# Tuning a minibinder against uridine kinase

The target is a bacterial uridine kinase, an enzyme that phosphorylates uridine.

Target sequence: MKKARVIVVSGVTASGKTTFIQKVANLCPGTAVLSFDDYSIDALPCAPSSEALLKEPYEAINQFDIQPLINDLKQIIHHCTLILIDFPFGYVHQQLAPSIDKVIYLRTPLDIVLGRLIIRDFQQQPEKIINWVTGYLEEARPLFLMHEEIISPQADYIRDGTIDLQDQMTWFKEEVLAEKTIFAE

Starting binder, 68 residues in three helices: DLFELIRVLARLEERYERRLERRAEFPGITAESRLEIEARYLEAVAYVIEQYEEGNLSRFFLLFFLFS

In silico complex, binder last:
């Protein structure tokens, strides 16, 4: 079987990546999904610090050990027609970049991201919200801004993560799926 | 904070289970591949516990939630 098309969906947490990917996979039979999150790469000793990500983002992003994701990709790329990868770093991680046909960056306004995170993570512990929001303003927000500055400019498509999901799917089918793979050489 | 440790550990387990499910959808998860997946999960668990004991868990909380 010919190589699957590999499409990466990037964005910060709560930007809508999971919802987008699930909807595409439901509409497109023969779609496989990989997610950076599933490999616990960010919980290993080799993961870069927040400080390194802010100071030297290109070098720090490439410190994430994504080899298990690469191994899974190699095993599935000839067994399906489309692979969606929930991967936060777009083309910036050099080990994955050669395998990527397209990057879609979901850019969601950070105030909406904050609201989504509070609703998602603190429904059962509302008493922890104030302390968490303090850490968001001091530590998380700078990282989200760095992420948008570093990752989104290289993406093939930048999409507002608040667009109605059906309209996103219409766009995806017409503009992404209809387009022949540019990097299939 | 023990509550935060429990949340992080539960997240690691969810990640491990999702990886197994996704690999089962494509041909041939071998006994060797299953062991490798489990070893990666256990390595992450051990590191998180070590960082909790050293008072460093807050860095995992932010990183865990920033890109998931």
């Amino acid at each position: 079987m010919k190589k699957a098309r590999v499409i990466v969906v990037s964005g910060v947490t709560a930007s809508g990546k999971t919802t987008f990917i699930q909807k595409v996979a439901n509409l497109c039979p023969g779609t496989a999904v990989l997610s950076f999150d599933d490999y616990s790469i960010d919980a290993l000793p080799c993961a870069p610090s927040s400080e390194a990500l802010l100071k030297e983002p290109y070098e720090a992003i490439n410190q994430f050990d994504i080899q298990p994701l690469i191994n899974d990709l190699k095993q599935i790329i000839h067994h399906c027609t489309l692979i969606l990868i929930d991967f936060p770093f777009g083309y910036v991680h050099q080990q994955l970049a050669p395998s990527i046909d397209k990057v879609i960056y979901l850019r969601t306004p950070l105030d909406i991201v904050l609201g989504r995170l509070i609703i998602r993570d603190f429904q059962q512990q509302p008493e922890k919200i104030i302390n968490w929001v303090t850490g968001y303003l001091e530590e998380a927000r700078p990282l989200f801004l760095m992420h948008e500055e570093i990752i989104s400019p290289q993406a093939d498509y930048i999409r507002d993560g608040t667009i109605d999901l059906q309209d996103q799917m219409t766009w995806f089918k017409e503009e992404v799926l209809a387009e022949k793979t540019i990097f299939a050489e | 904070d023990l509550f935060e440790l429990i949340r992080v550990l539960a997240r690691l387990e969810e990640r491990y289970e999702r990886r197994l499910e996704r690999r089962a959808e494509f041909p041939g998860i071998t006994a060797e591949s299953r062991l490798e997946i489990e070893a990666r999960y256990l390595e992450a668990v051990a590191y998180v516990i070590e960082q909790y004991e050293e008072g460093n868990l807050s860095r995992f909380f932010l990183l865990f939630f920033l890109f998931s």

The target's site includes an acidic stretch (Asp37, Asp38, Asp42, Asp72), a nonpolar patch (Ala43, Leu44, Pro45) and a region around Thr13 that receives the binder's tail. All structures and binding effects here are computed predictions, plausible guesses that nobody has measured.

Each mutant is made from the working design, the best so far, and compared with it. Residues belong to the binder unless assigned to the target.

## 1. Tyr47His and Leu62Val

Next to the starting design, this mutant is predicted to bind better. His47, in helix 2, keeps the tyrosine's packing on target Leu44 and Pro45 but leaves Ala43. Val62, in helix 3, rests against target Glu139 as leucine did. Smaller side chains seem sufficient, though the contacts don't explain the gain. Both mutations enter the working design.

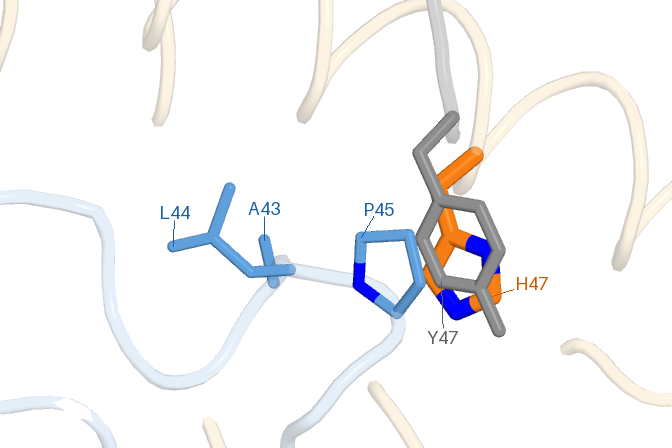
Tyr47His beside target Ala43, Leu44 and Pro45, with the old side chain gray, the new one orange and target residues blue. Dashes in these pictures mark polar contacts in a single prediction; the text counts only contacts that most of the models share.

## 2. Arg15Tyr and Phe65Ile

In silico, this pair should lower affinity. Arg15, in helix 1, forms salt bridges with target Asp37 and Asp42, whereas neutral tyrosine only packs against Asp37. In helix 3, Ile65 loses the backbone hydrogen bond to target Thr13. Either loss could be responsible, and the working design stays.

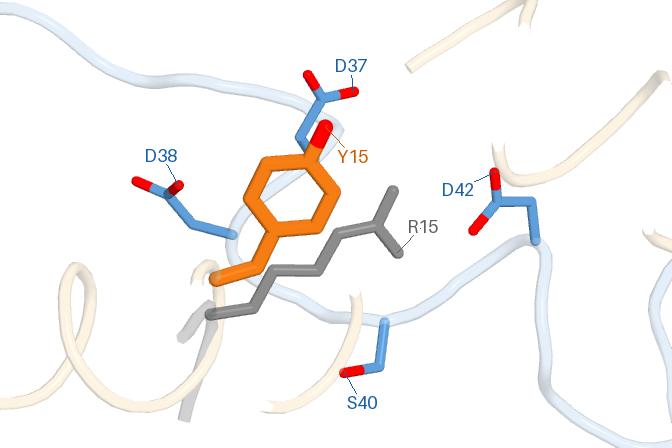
Arg15Tyr with target Asp37, Asp38, Ser40 and Asp42.

## 3. Ala31Pro and Phe65Asn

This mutant should bind about as well as the working design, and is not kept. Pro31, in helix 2, gives up alanine's contacts with target Asn71 and Asp72. Asn65 preserves the hydrogen bond to target Thr13, which comes from the binder's backbone and so needs no aromatic ring.

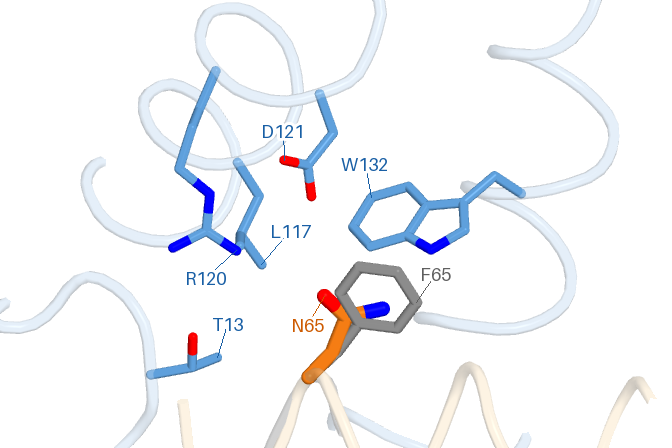
Phe65Asn with target Thr13, Asp121 and Trp132.

## 4. Phe26Tyr and Arg59Asp

The computed verdict on these mutations is favorable. Neither ring at position 26, in helix 1, holds a steady contact in this comparison. In helix 3, Asp59 loses arginine's hydrogen bond to the backbone of target Ala47 and sits near the like-charged Glu139.

Those changes don't explain the gain, but shifts nearby may: Ser58 now hydrogen-bonds to target Glu139, and Phe65 packs on target Trp132. Both mutations are carried forward.

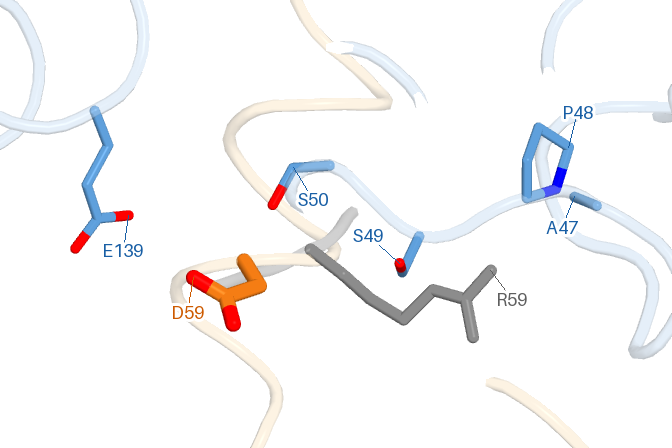
Arg59Asp with target Ala47, Pro48 and Glu139.

## 5. Arg15Thr and Arg19Phe

Predicted affinity falls sharply with this helix 1 pair. Thr15 keeps arginine's contacts with target Asp37, and Phe19 still packs on target Asp38 and Tyr39. Gone are the salt bridges from position 15 to target Asp42 and from 19 to target Asp72. Charge probably matters here beyond packing, even though Arg22 and Arg23 pick up bridges. The mutant is dropped.

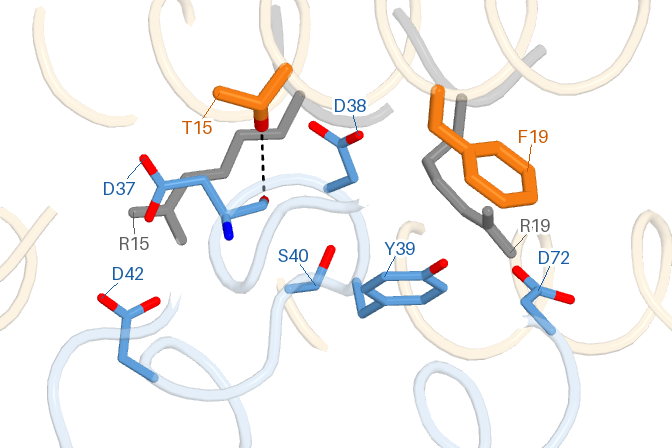
Arg15Thr and Arg19Phe with target Asp37, Asp38, Tyr39, Asp42 and Asp72.

## 6. Asp1Ile, Phe60His, Phe61Leu and Val62Ile

This mutant is classed as likely to reduce affinity. Asp1 only grazed target Lys128, but the helix 3 residues did more: Phe60 packed on target Ala43, Phe61 on Trp132, and Val62 on Glu139, Ala140 and Leu143. None of the replacements holds a steady contact. Lost packing is a plausible cause, and none is kept.

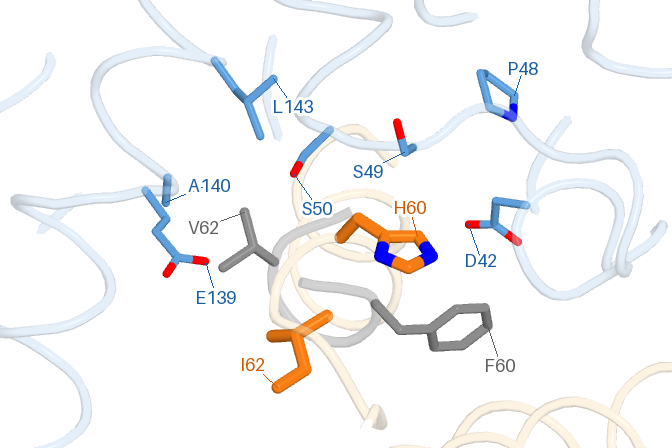
Val62Ile and Phe60His with target Asp42, Glu139, Ala140 and Leu143.

## 7. Glu43Phe and Phe65Tyr

Beside the working design, this mutant binds worse in the model. Phe43, in helix 2, packs on target Leu44 and Pro45 as glutamate did. Tyr65 keeps its predecessor's contacts, reaches target Leu117 and hydrogen-bonds to Asp121. Ser58 loses its bond to target Glu139, but the contacts otherwise offer little explanation. The pair is set aside.

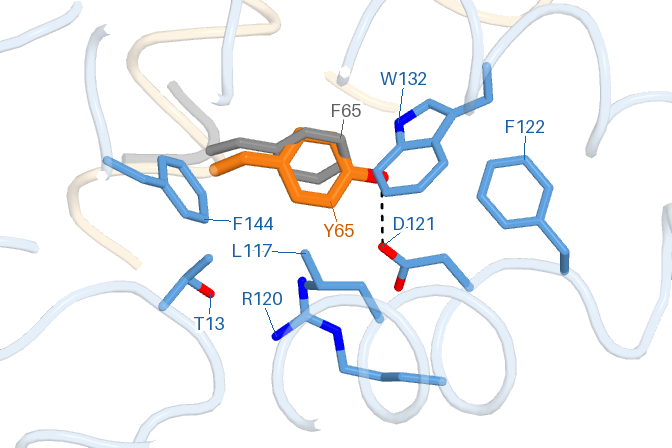
Phe65Tyr with target Thr13, Leu117, Asp121 and Trp132.

## 8. Arg11Gly, Ala44Arg, His47Tyr and Phe65Met

These four mutations should lower affinity substantially. Gly11 removes a positive charge near target Arg120, but glycine tends to destabilize helices. Bulky Arg44 reaches the backbone of target Tyr39 and Ser40, and Tyr47 regains target Ala43. Met65 still touches target Trp132 but loses the backbone bond to Thr13. No single culprit can be picked out, and all four are discarded.

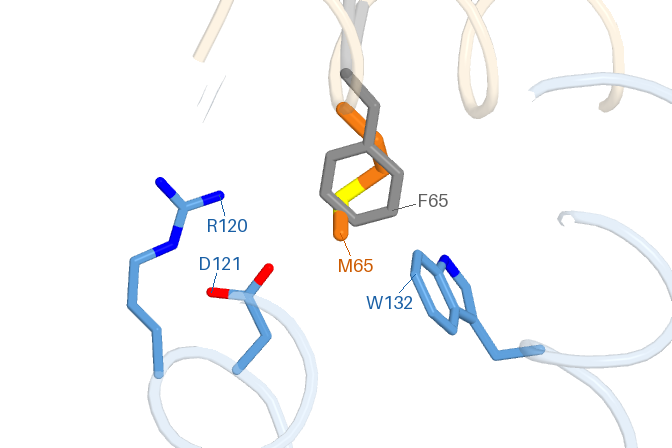
Phe65Met with target Arg120, Asp121 and Trp132.

## 9. Arg11Glu, Pro27Met, Arg40Leu and Asp59Lys

This mutant is expected to bind more tightly than the working design. Glu11 and Lys59 make no steady contacts, but they end like-charge encounters with target Arg120 and Glu139, respectively. At the end of helix 1, Met27 packs on target Asp72, Gln75 and Ile76, where proline had no steady hold. Leu40, in helix 2, trades a hydrogen bond to the backbone of target Tyr39 for packing on that residue, and keeps target Leu44 and Pro68.

Arg22 and Arg23 also gain salt bridges. Added packing and better charge matching may both contribute, and all four mutations join the working design.

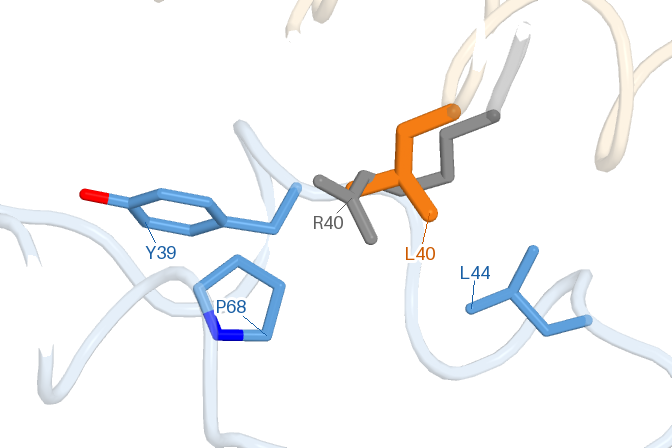
Arg40Leu with target Tyr39, Leu44 and Pro68.

## 10. Leu12Ala, Arg19Phe, Leu63Ile and Phe67Tyr

The prediction for this set is unfavorable. Ala12 loses only faint contacts, and Ile63 gains packing on target Asp42. Phe19 forfeits target Tyr39 and the salt bridge to Asp72. In the tail, Tyr67 stays on target Pro88 and Phe89 and finds new neighbors, but loses His147 and the backbone bond to Lys17. Changes at 19 and 67 are the likeliest costs, and the mutant is dropped.

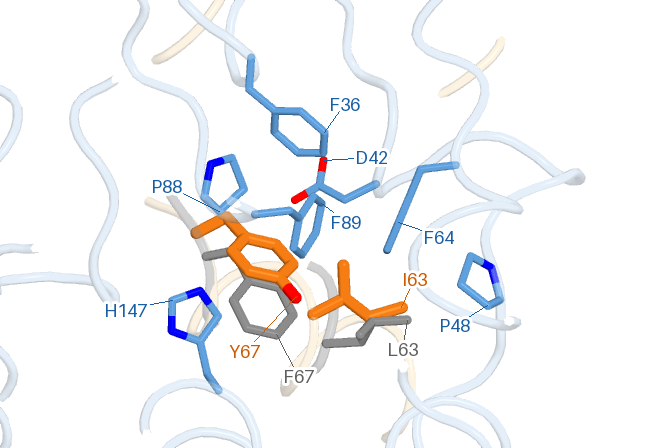
Phe67Tyr and Leu63Ile with target Phe36, Asp42, Pro88, Phe89 and His147.

## 11. Arg15His and Leu40Phe

Modelled affinity declines with this pair. His15 packs on target Asp37 and Asp38 and bonds to the Asp37 backbone, but this shorter, mostly neutral residue loses the salt bridge to Asp42. Phe40 keeps target Leu44 and Pro68 while losing Tyr39. Either could matter, and neither is kept.

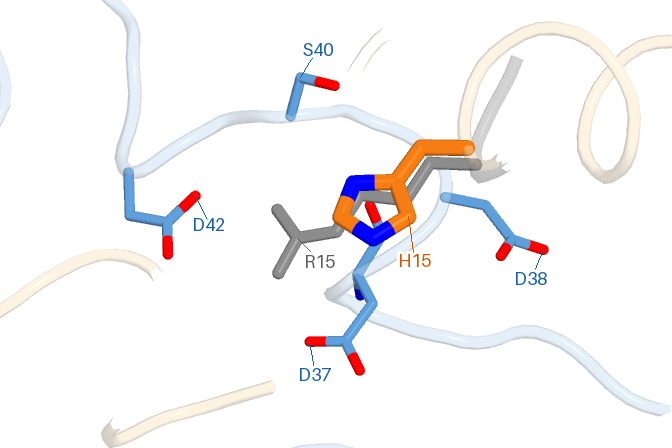
Arg15His with target Asp37, Asp38, Ser40 and Asp42.

## 12. Glu43Arg and Leu63Arg

This mutant is classed as neutral for predicted affinity. Arg43 still packs on target Leu44, though no longer on Pro45. Position 63 only skims the target, whether as leucine or arginine. Neither new charge finds a salt bridge, which may be why they bring no gain. The working design stands.

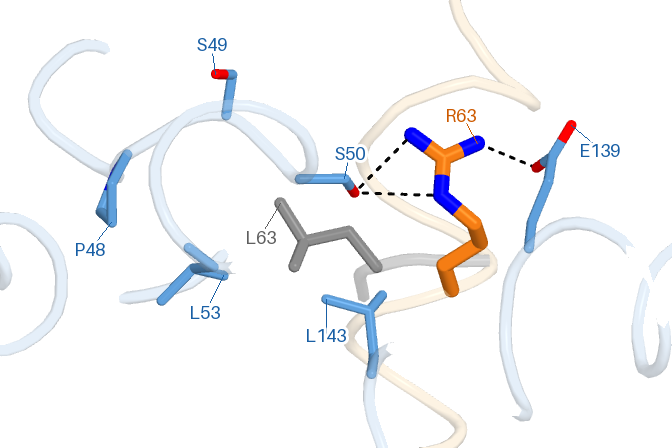
Leu63Arg with target Pro48, Ser50 and Leu53.

## 13. Glu11Arg and Leu66Val

Compared with the working design, this mutant is predicted to bind about equally well. Arg11 just brushes target Asp37. Val66, at the end of helix 3, retains leucine's backbone bond to target Thr13 and its packing on Ala140, Leu143 and Phe144. Either aliphatic residue appears to suit this nonpolar spot. The pair is not adopted.

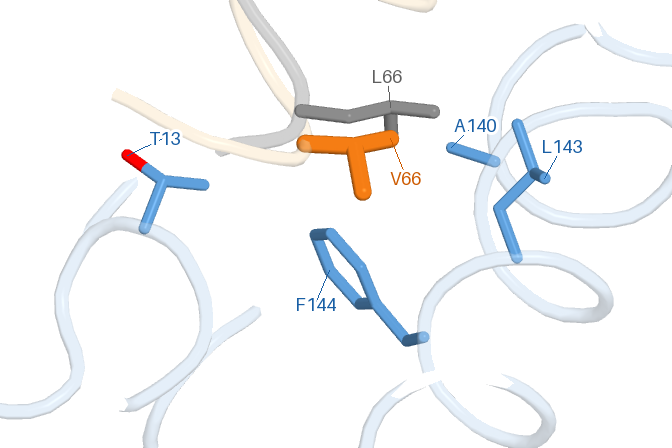
Leu66Val with target Thr13, Ala140, Leu143 and Phe144.

## 14. Arg19Tyr and Arg23Leu

In silico, these mutations should cut affinity severely. Both helix 1 arginines formed salt bridges with target Asp72, and Arg23 also hydrogen-bonded to target Gln75. The mutant cannot be placed reliably on the target, so its contacts are unknown. Removing both positive partners of that aspartate plausibly costs the binder an anchor, and the mutant is discarded.

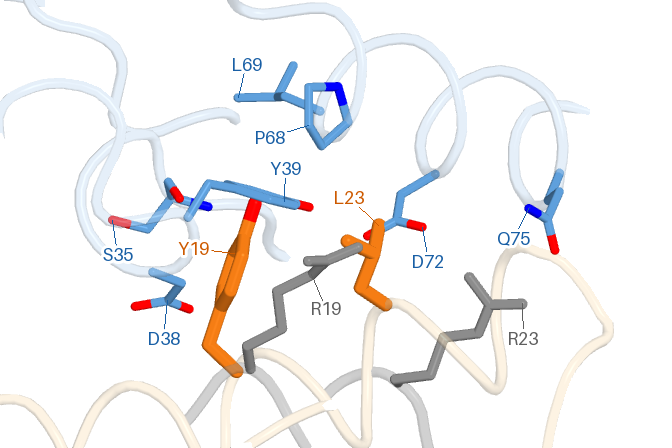
Arg19Tyr and Arg23Leu, overlaid on the working design's pose, with target Asp38, Tyr39, Asp72 and Gln75.

## 15. Arg19Glu, Met27Lys, Phe67Gly and Ser68Lys

This mutant should bind far less tightly than the working design. Glu19 brings negative charge to an acidic surface and loses the bridge to target Asp72. Lys27 gives up most of methionine's packing. Gly67 keeps the backbone bond to target Lys17 but has no ring to set against Pro88, Phe89 and His147. Lys68 swaps a backbone bond to target Thr13 for one to Asp37, and lies near the like-charged Arg120. Each is a plausible liability, and none is kept.

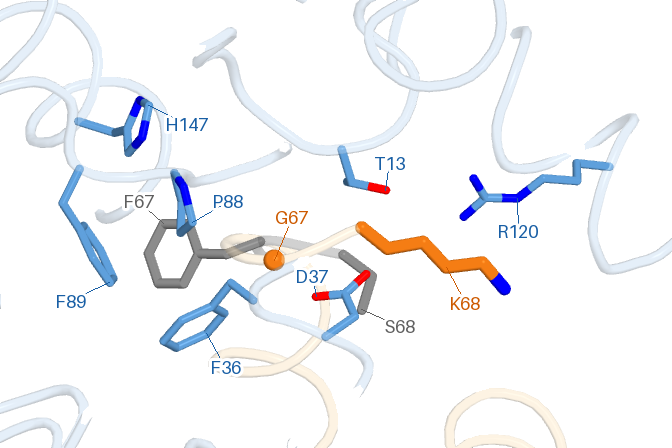
Phe67Gly and Ser68Lys with target Thr13, Asp37, Pro88, Phe89, Arg120 and His147.

## What this target wants

The best design is mutant 9, with a confidently modelled interface and predicted binding far better than the start's. Overall it carries Arg11Glu, Phe26Tyr, Pro27Met, Arg40Leu, Tyr47His, Arg59Lys and Leu62Val.

Final sequence: DLFELIRVLAELEERYERRLERRAEYMGITAESRLEIEALYLEAVAHVIEQYEEGNLSKFFVLFFLFS

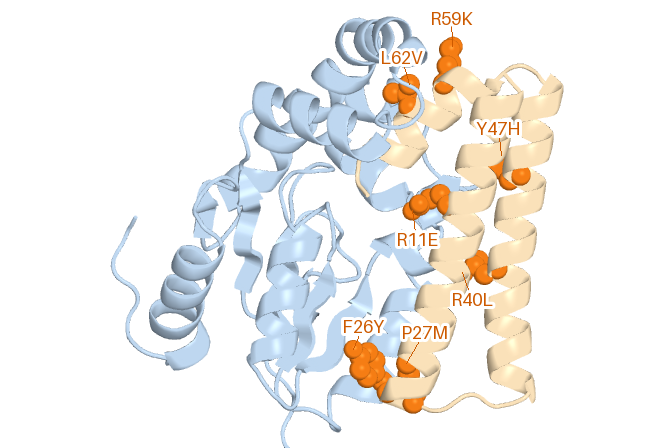
The final complex, with the target pale blue, the binder pale orange and side chains that differ from the start as orange spheres.

Mutations always came in groups, so advice on single positions is inferred. The predictions favor arginines at 15, 18, 19, 22 and 23, facing target Asp38, Asp42 and Asp72. Every mutant that replaces Arg15 or Arg19 is predicted to bind worse.

Around these charges, the models favor close packing: Met27 against target Ile76, and Leu40 and His47 against target Leu44. In helix 3, Phe60 and Phe64 cover target Ala43, and small Val62 meets target Glu139. The tail suits leucine or valine at 66 and phenylalanine at 67, with backbone bonds to target Thr13 and Lys17. Positions 11 and 63 seem more forgiving.

The predictions argue against neutralizing or reversing the helix 1 charges that face the target's aspartates, stripping rings from positions 60, 61 and 67, and adding bulk merely to make more contacts.